User: The target is the C4-type zinc ribbon domain-containing protein from a candidate division WOR-3 bacterium.

Target sequence: MNPTLELLRALEEFDMIIRDLQRPDYKKLGFAMGKNVVLFLKSVEEEREKIRKKIDKNLLAEYDRIKKRYGERVVVQVVKDFCGGCYVKLPSGIAARCQNEILTCPHCGRFLYRIK

Starting nanobody, numbered sequentially along the chain: DVQLVESGGGLVQPGGSLRLSCAASGRTFSYRIMGWFRQAPGKEREFVVAIALGVISGDAVSLEGRFTISRDNAKNTVYLQINSLRPEDTAVYYCASPRRLLTLFPNIPEAYAYWGQGTLVTVSS

The structures and outcomes discussed here are computed by a prediction model, not measured, and real binding may differ.

Rank the binder with L53K, L104Y and P106L against the starting design: which binds more strongly?

Advisor: The starting design, by a wide predicted margin. Its CDR2 residue Leu53 lies against the target's Phe14, Ser43, Val44 and Glu47. In CDR3, Leu104 meets target Ile17 and Leu21, and Pro106 meets Ala32 and Met33. The variant has no reliable pose, so the cause is unclear. The start remains the working design.

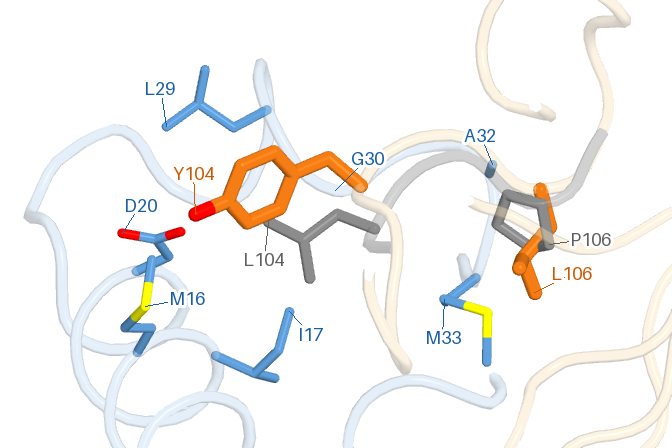
L104Y and P106L overlaid on the earlier pose near target Ile17, Ala32 and Met33, with old side chains gray, new ones orange and target residues blue. Dashes in these pictures mark polar contacts in a single prediction; some don't hold up in repeat predictions, and the text doesn't count them.

User: How is binding affected by R100Y with L104F?

Advisor: Very negatively, in the prediction. Binder Arg100, in CDR3, rests against target Glu13, and Leu104 against an aliphatic patch. Two aromatic rings may be hard to fit there, but the model cannot place this variant with confidence.

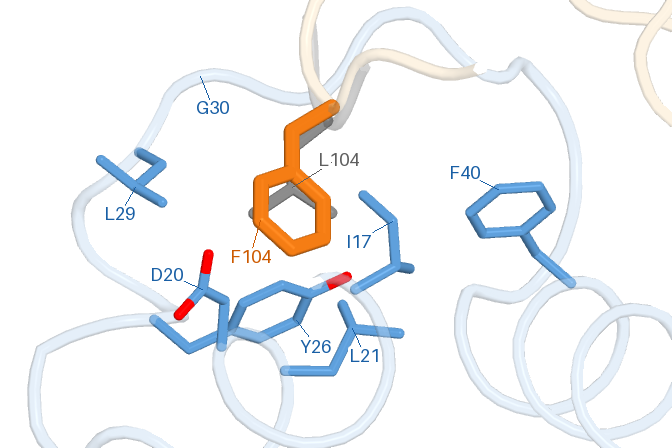
L104F near target Ile17, Leu21 and Leu29.

User: Are T28K, R100N and L102Y together neutral for binding?

Advisor: No, they are predicted to be highly detrimental. The binder's Thr28, in CDR1, only grazes target Glu6, whereas Leu102, in CDR3, sits among Phe14, Ile17 and Phe40. A larger, hydroxyl-bearing ring could suit that greasy site poorly, though no dependable pose emerges to show it.

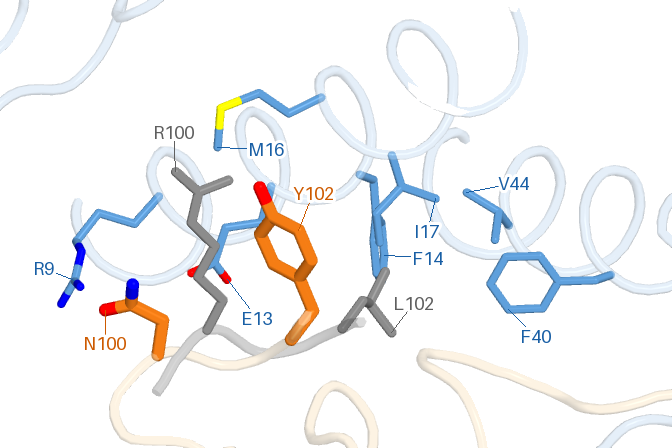
L102Y and R100N near target Glu13, Phe14, Ile17 and Phe40.

User: Which binds more strongly, the working design or a variant with R100L and L101M?

Advisor: The working design is predicted to. Binder Leu100 still touches target Glu13. Next along CDR3, Met101 keeps leucine's contacts with Ala10 and Glu13 and adds Arg9, but the backbone hydrogen bond to Glu13 disappears. Binder Thr28 settles against Glu6, while Leu102 leaves Phe40. The losses may outweigh the gains.

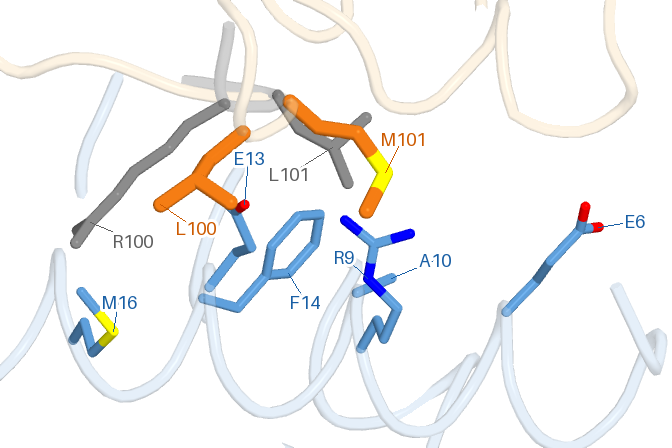
L101M and R100L near target Arg9, Ala10 and Glu13.

User: What do Y31R and S57G do to binding?

Advisor: Very little, as modelled. In CDR1, Tyr31 touches the target's Leu7, Ala10, Phe14, Glu47 and Ile51 and hydrogen-bonds to Lys54. Arginine keeps Phe14, Glu47 and Ile51 and forms a salt bridge with Glu47, but puts positive charge near Lys54, so the effects may cancel. In CDR2, Gly57 only brushes target Met33, which serine lay against. Neither mutation is kept.

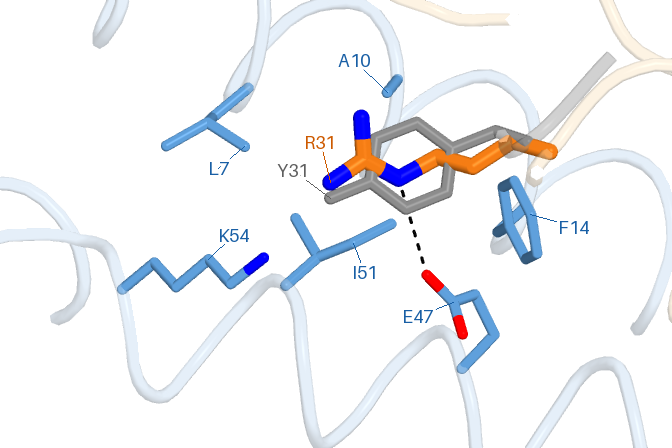
Y31R near target Phe14, Glu47, Ile51 and Lys54.

User: Is S57T with L104F a neutral change?

Advisor: No, it is expected to weaken binding. Binder Thr57 touches target Met33 as serine did. Phe104 retains Ile17 and Leu21 and also reaches Asp20, Tyr26 and Leu29, while the binder's Asn107 loses target Ala32. The ring may be displacing CDR3, but the contacts don't clearly explain the decline.

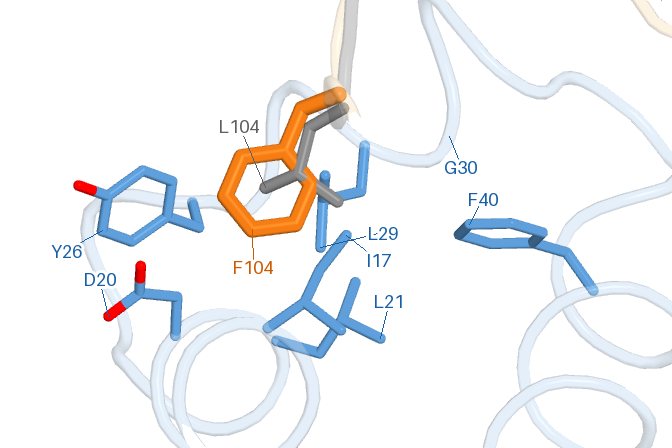
L104F near target Ile17, Asp20, Leu21, Tyr26 and Leu29.

User: How does a variant with A52K, L53P and L104D rank against the working design?

Advisor: Far below it in predicted binding, with no trustworthy pose. Binder Ala52, in CDR2, lies against target Phe40, so both lysine and aspartate bring charge to hydrophobic contacts. Proline also restricts the CDR2 backbone. Any of these could be responsible.

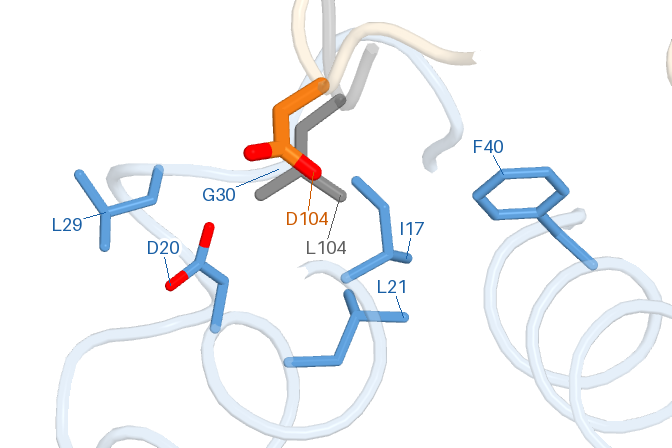
L104D overlaid on the earlier pose near target Ile17, Asp20 and Leu21.

User: How does binding respond to I56T and F105M?

Advisor: It hardly moves in the prediction. Binder position 56, in CDR2, hydrogen-bonds to target Asn36 through its backbone, which threonine does equally well. In CDR3, Met105 rests on target Leu29 as phenylalanine did, suggesting that a ring isn't required. The working design stays as it is.

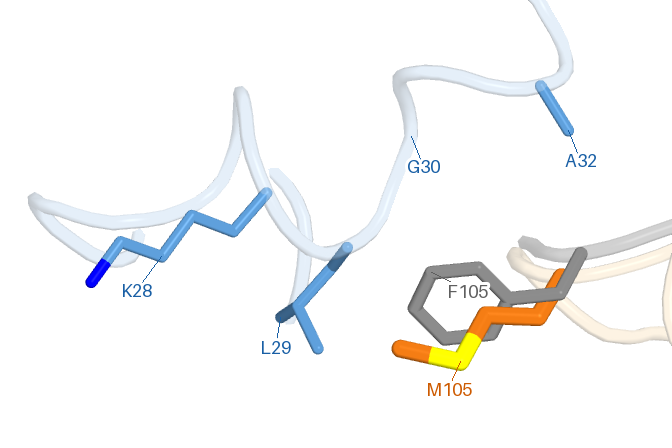
F105M near target Leu29 and Gly30.

User: Are R100T and F105R neutral as far as binding goes?

Advisor: No, they are predicted to be beneficial. Binder Thr100 keeps the contact with target Glu13 using a much shorter side chain. Arg105 still lies along Leu29 and adds Gly30, and binder Ser57 gains a hydrogen bond to the backbone of target Ala32. Arginine's stem can pack while its charged tip stays in water, which may suit this target loop, though the credit belongs to the pair. Both join the working design.

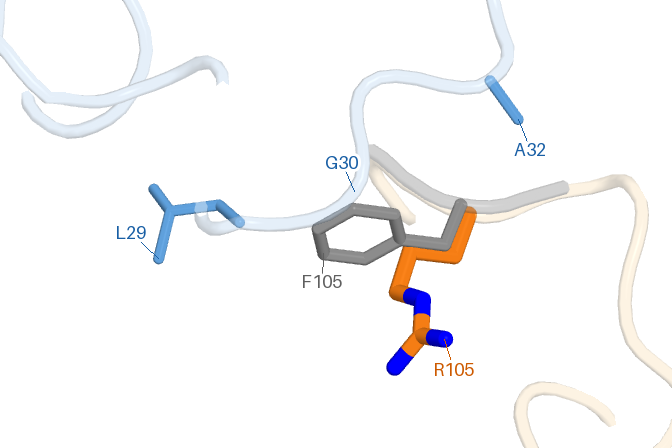
F105R near target Leu29, Gly30 and Ala32.

User: Rank Y31L with I33L against the updated working design.

Advisor: The variant is predicted to bind more strongly. Binder Leu31 keeps target Phe14, Glu47 and Ile51, giving up Leu7 and the hydrogen bond to Lys54. CDR1 position 33 makes no lasting target contact with either side chain, and binder Ala52 loses Phe40. Leucine may fit the hydrophobic patch more comfortably than tyrosine, but the contacts alone don't account for the gain. Both mutations carry forward.

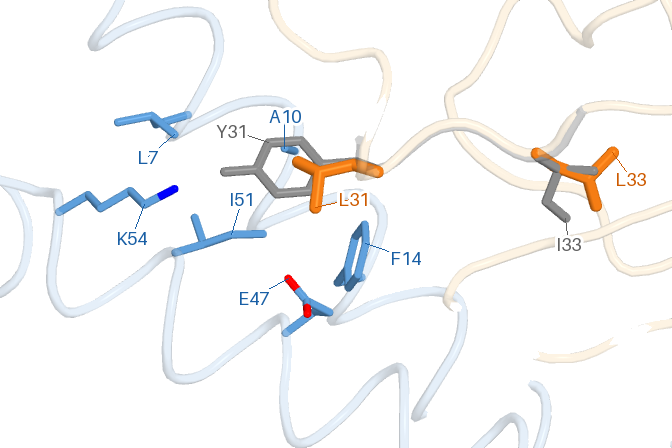
Y31L and I33L, with target Phe14, Glu47, Ile51 and Lys54.

User: How is binding affected by L53V, V55T and T103V?

Advisor: Positively, according to the model. Binder Val53 trades target Val44 for Phe40 while keeping Phe14, Ser43 and Glu47. Also in CDR2, Thr55 stays on Phe40 and exchanges Asn36 and Leu39 for Met33. In CDR3, Val103 skims Met33, where threonine had no steady contact.

Binder Leu31 loses Glu47, but Leu104 gains Leu29 and a backbone-to-backbone hydrogen bond with Met33. The compact side chains may let the target's loop sit closer. All three enter the working design.

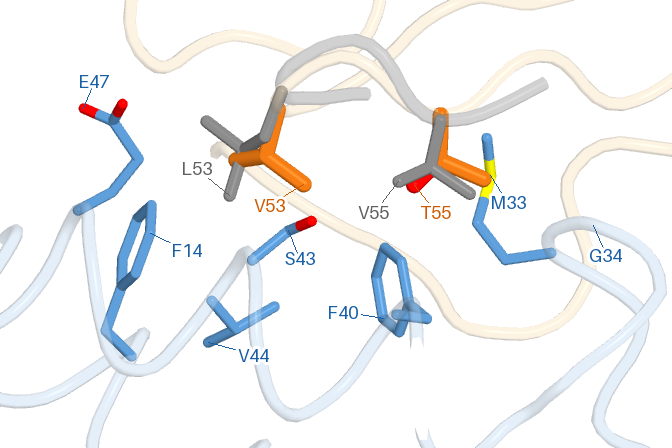
L53V and V55T near target Phe14, Met33, Phe40 and Glu47.

User: Is the combination of R27G, L101Y and L104D neutral?

Advisor: No, predicted binding falls sharply, and the pose becomes uncertain. In CDR1, Arg27 forms a salt bridge with target Glu6 and a hydrogen bond to the Met1 backbone, which glycine has no side chain to replace. Binder Leu101 now also touches Phe14, and Leu104 nestles among Ile17, Leu21, Leu29 and Phe31, an unlikely home for aspartate.

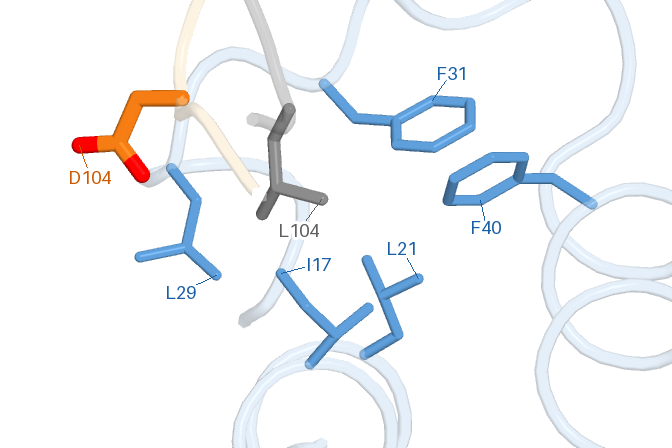
L104D overlaid on the earlier pose near target Ile17, Leu21, Leu29 and Phe31.

User: Which binds more strongly, the working design or one with L101Y and L104V?

Advisor: The working design is expected to, by far. Binder Tyr101 keeps target Ala10 and Glu13 but loses Phe14 and the backbone hydrogen bond to Glu13. Val104 holds no steady contact, forfeiting both leucine's hydrophobic cluster and its backbone bonds to Ala32 and Met33. Valine may be too short, or Tyr101 may shift the loop.

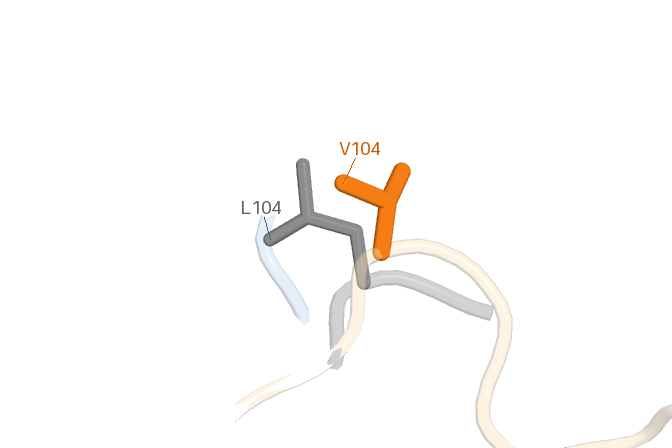
L104V with the old binder laid onto the new pose, and no target residue close enough to draw.

User: What happens to binding with L101I and L104Y?

Advisor: It is predicted to drop steeply, with no convincing pose. Isoleucine branches nearer the backbone than leucine and might disturb the binder's hydrogen bond to target Glu13. Tyrosine brings bulk and a hydroxyl to the cluster around target Leu21. Their effects can't be separated.

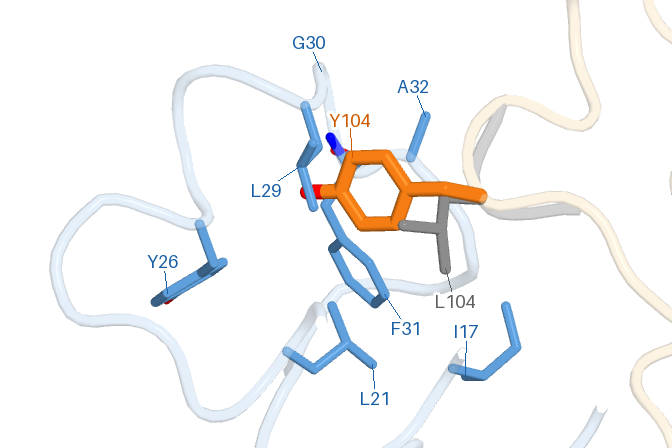
L104Y overlaid on the earlier pose near target Ile17, Leu21, Tyr26 and Phe31.

User: Would R27Y with R105S be neutral?

Advisor: No, the modelled effect is severely detrimental. Binder Tyr27 lacks the charge to pair with target Glu6, and Ser105 has little length to lay against Gly30, arginine's current partner. These are only possible causes, since the variant can't be placed reliably.

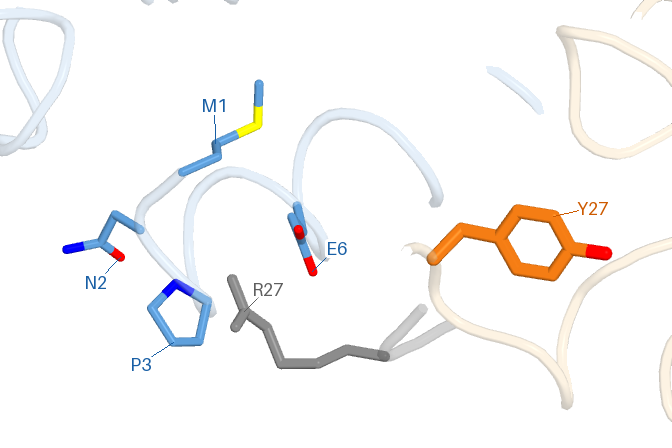
R27Y overlaid on the earlier pose near target Met1 and Glu6.

User: Where does a variant with L31R and T100G rank against the working design?

Advisor: Much lower in predicted binding. Binder Arg31 keeps target Phe14 and Ile51 and adds Glu47, but it again sits near Lys54, this time without a salt bridge. Gly100 scarcely reaches Glu13.

Elsewhere, CDR3 picks up target Asp20, Leu29 and Ala32, but binder Arg27 loses its bond to Met1, Val53 loses Phe40 and Thr55 loses Met33. Arginine at 31 looked tolerable alongside S57G, so uncompensated repulsion or a more flexible CDR3 may matter here.

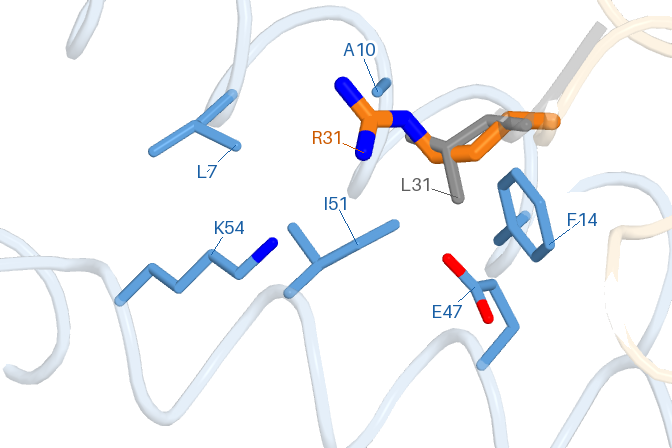
L31R near target Phe14, Glu47, Ile51 and Lys54.

User: How is binding affected by I56Q and L104Y?

Advisor: It suffers greatly in the prediction, and no reliable pose is found. Binder Ile56 now only grazes target Met33 and Gly34, so tyrosine crowding the Leu104 site is the likelier cause, though that isn't isolated.

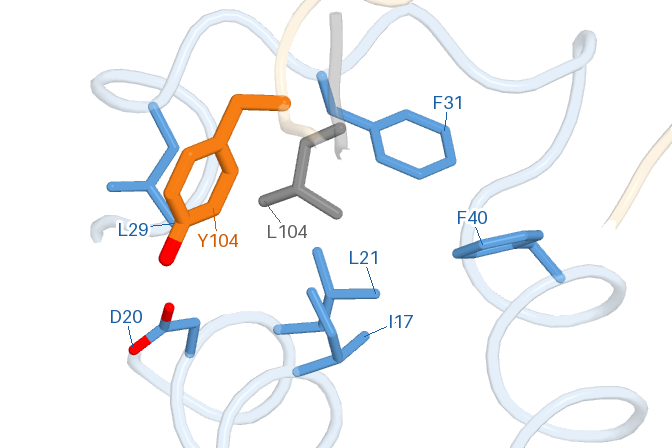
L104Y overlaid on the earlier pose near target Ile17, Leu21, Leu29 and Phe31.

User: Is T100W with L101R a neutral change?

Advisor: No, it is predicted to be very harmful. Tryptophan adds considerable bulk beside target Glu13, and arginine puts a charge where leucine meets Ala10 and Phe14. Either could unseat CDR3, but the pose is too uncertain to tell.

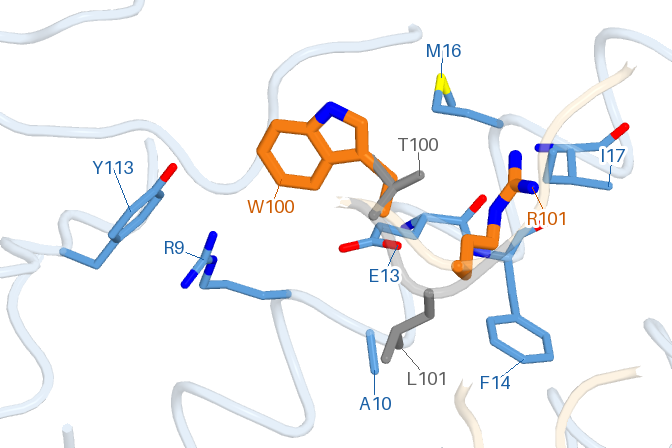
L101R and T100W overlaid on the earlier pose near target Arg9, Ala10, Glu13 and Phe14.

User: Which design is best overall?

Advisor: The working design carrying Y31L, I33L, L53V, V55T, R100T, T103V and F105R. It has a confidently modelled interface and is predicted to bind far better than the start.

Its sequence: DVQLVESGGGLVQPGGSLRLSCAASGRTFSLRLMGWFRQAPGKEREFVVAIAVGTISGDAVSLEGRFTISRDNAKNTVYLQINSLRPEDTAVYYCASPRTLLVLRPNIPEAYAYWGQGTLVTVSS

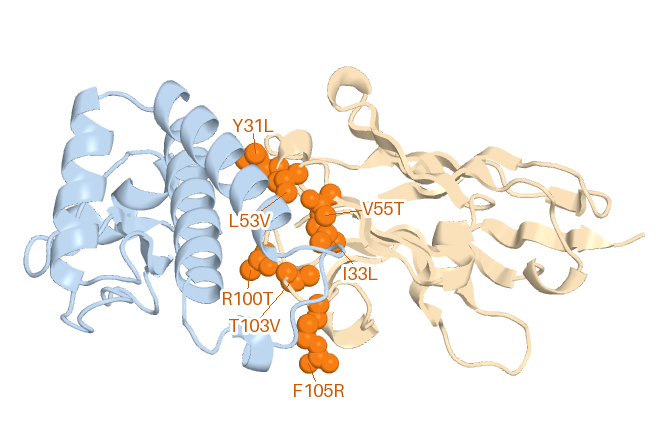
The final complex, with the target pale blue, the binder pale orange and side chains that differ from the start as orange spheres.

User: What does this target want from a binder?

Advisor: The predictions favor medium-sized aliphatic side chains on its hydrophobic face. In CDR3, that means Leu101 on target Ala10, Glu13 and Phe14, Leu102 on Phe14 and Ile17, and Leu104 among Ile17, Leu21, Leu29 and Phe31. Backbone hydrogen bonds secure them, from position 101 to Glu13 and from 104 to Ala32 and Met33. Every variant replacing one of these leucines fares worse, although each also carries other mutations.

Around that core, they favor binder Leu31 against target Phe14 and Ile51, compact Val53 and Thr55 against Phe40, and Thr100 beside Glu13. Binder Ser57 and Pro106 hold the loop at Ala32 and Met33. Positive charge seems to suit the edges, with Arg27 pairing with target Glu6 and Arg105 lying by Gly30.

The predictions argue against rings, charges or a shorter side chain at binder position 104, aromatic bulk at 100 to 102, losing Arg27, and an unpaired positive charge beside the target's Lys54.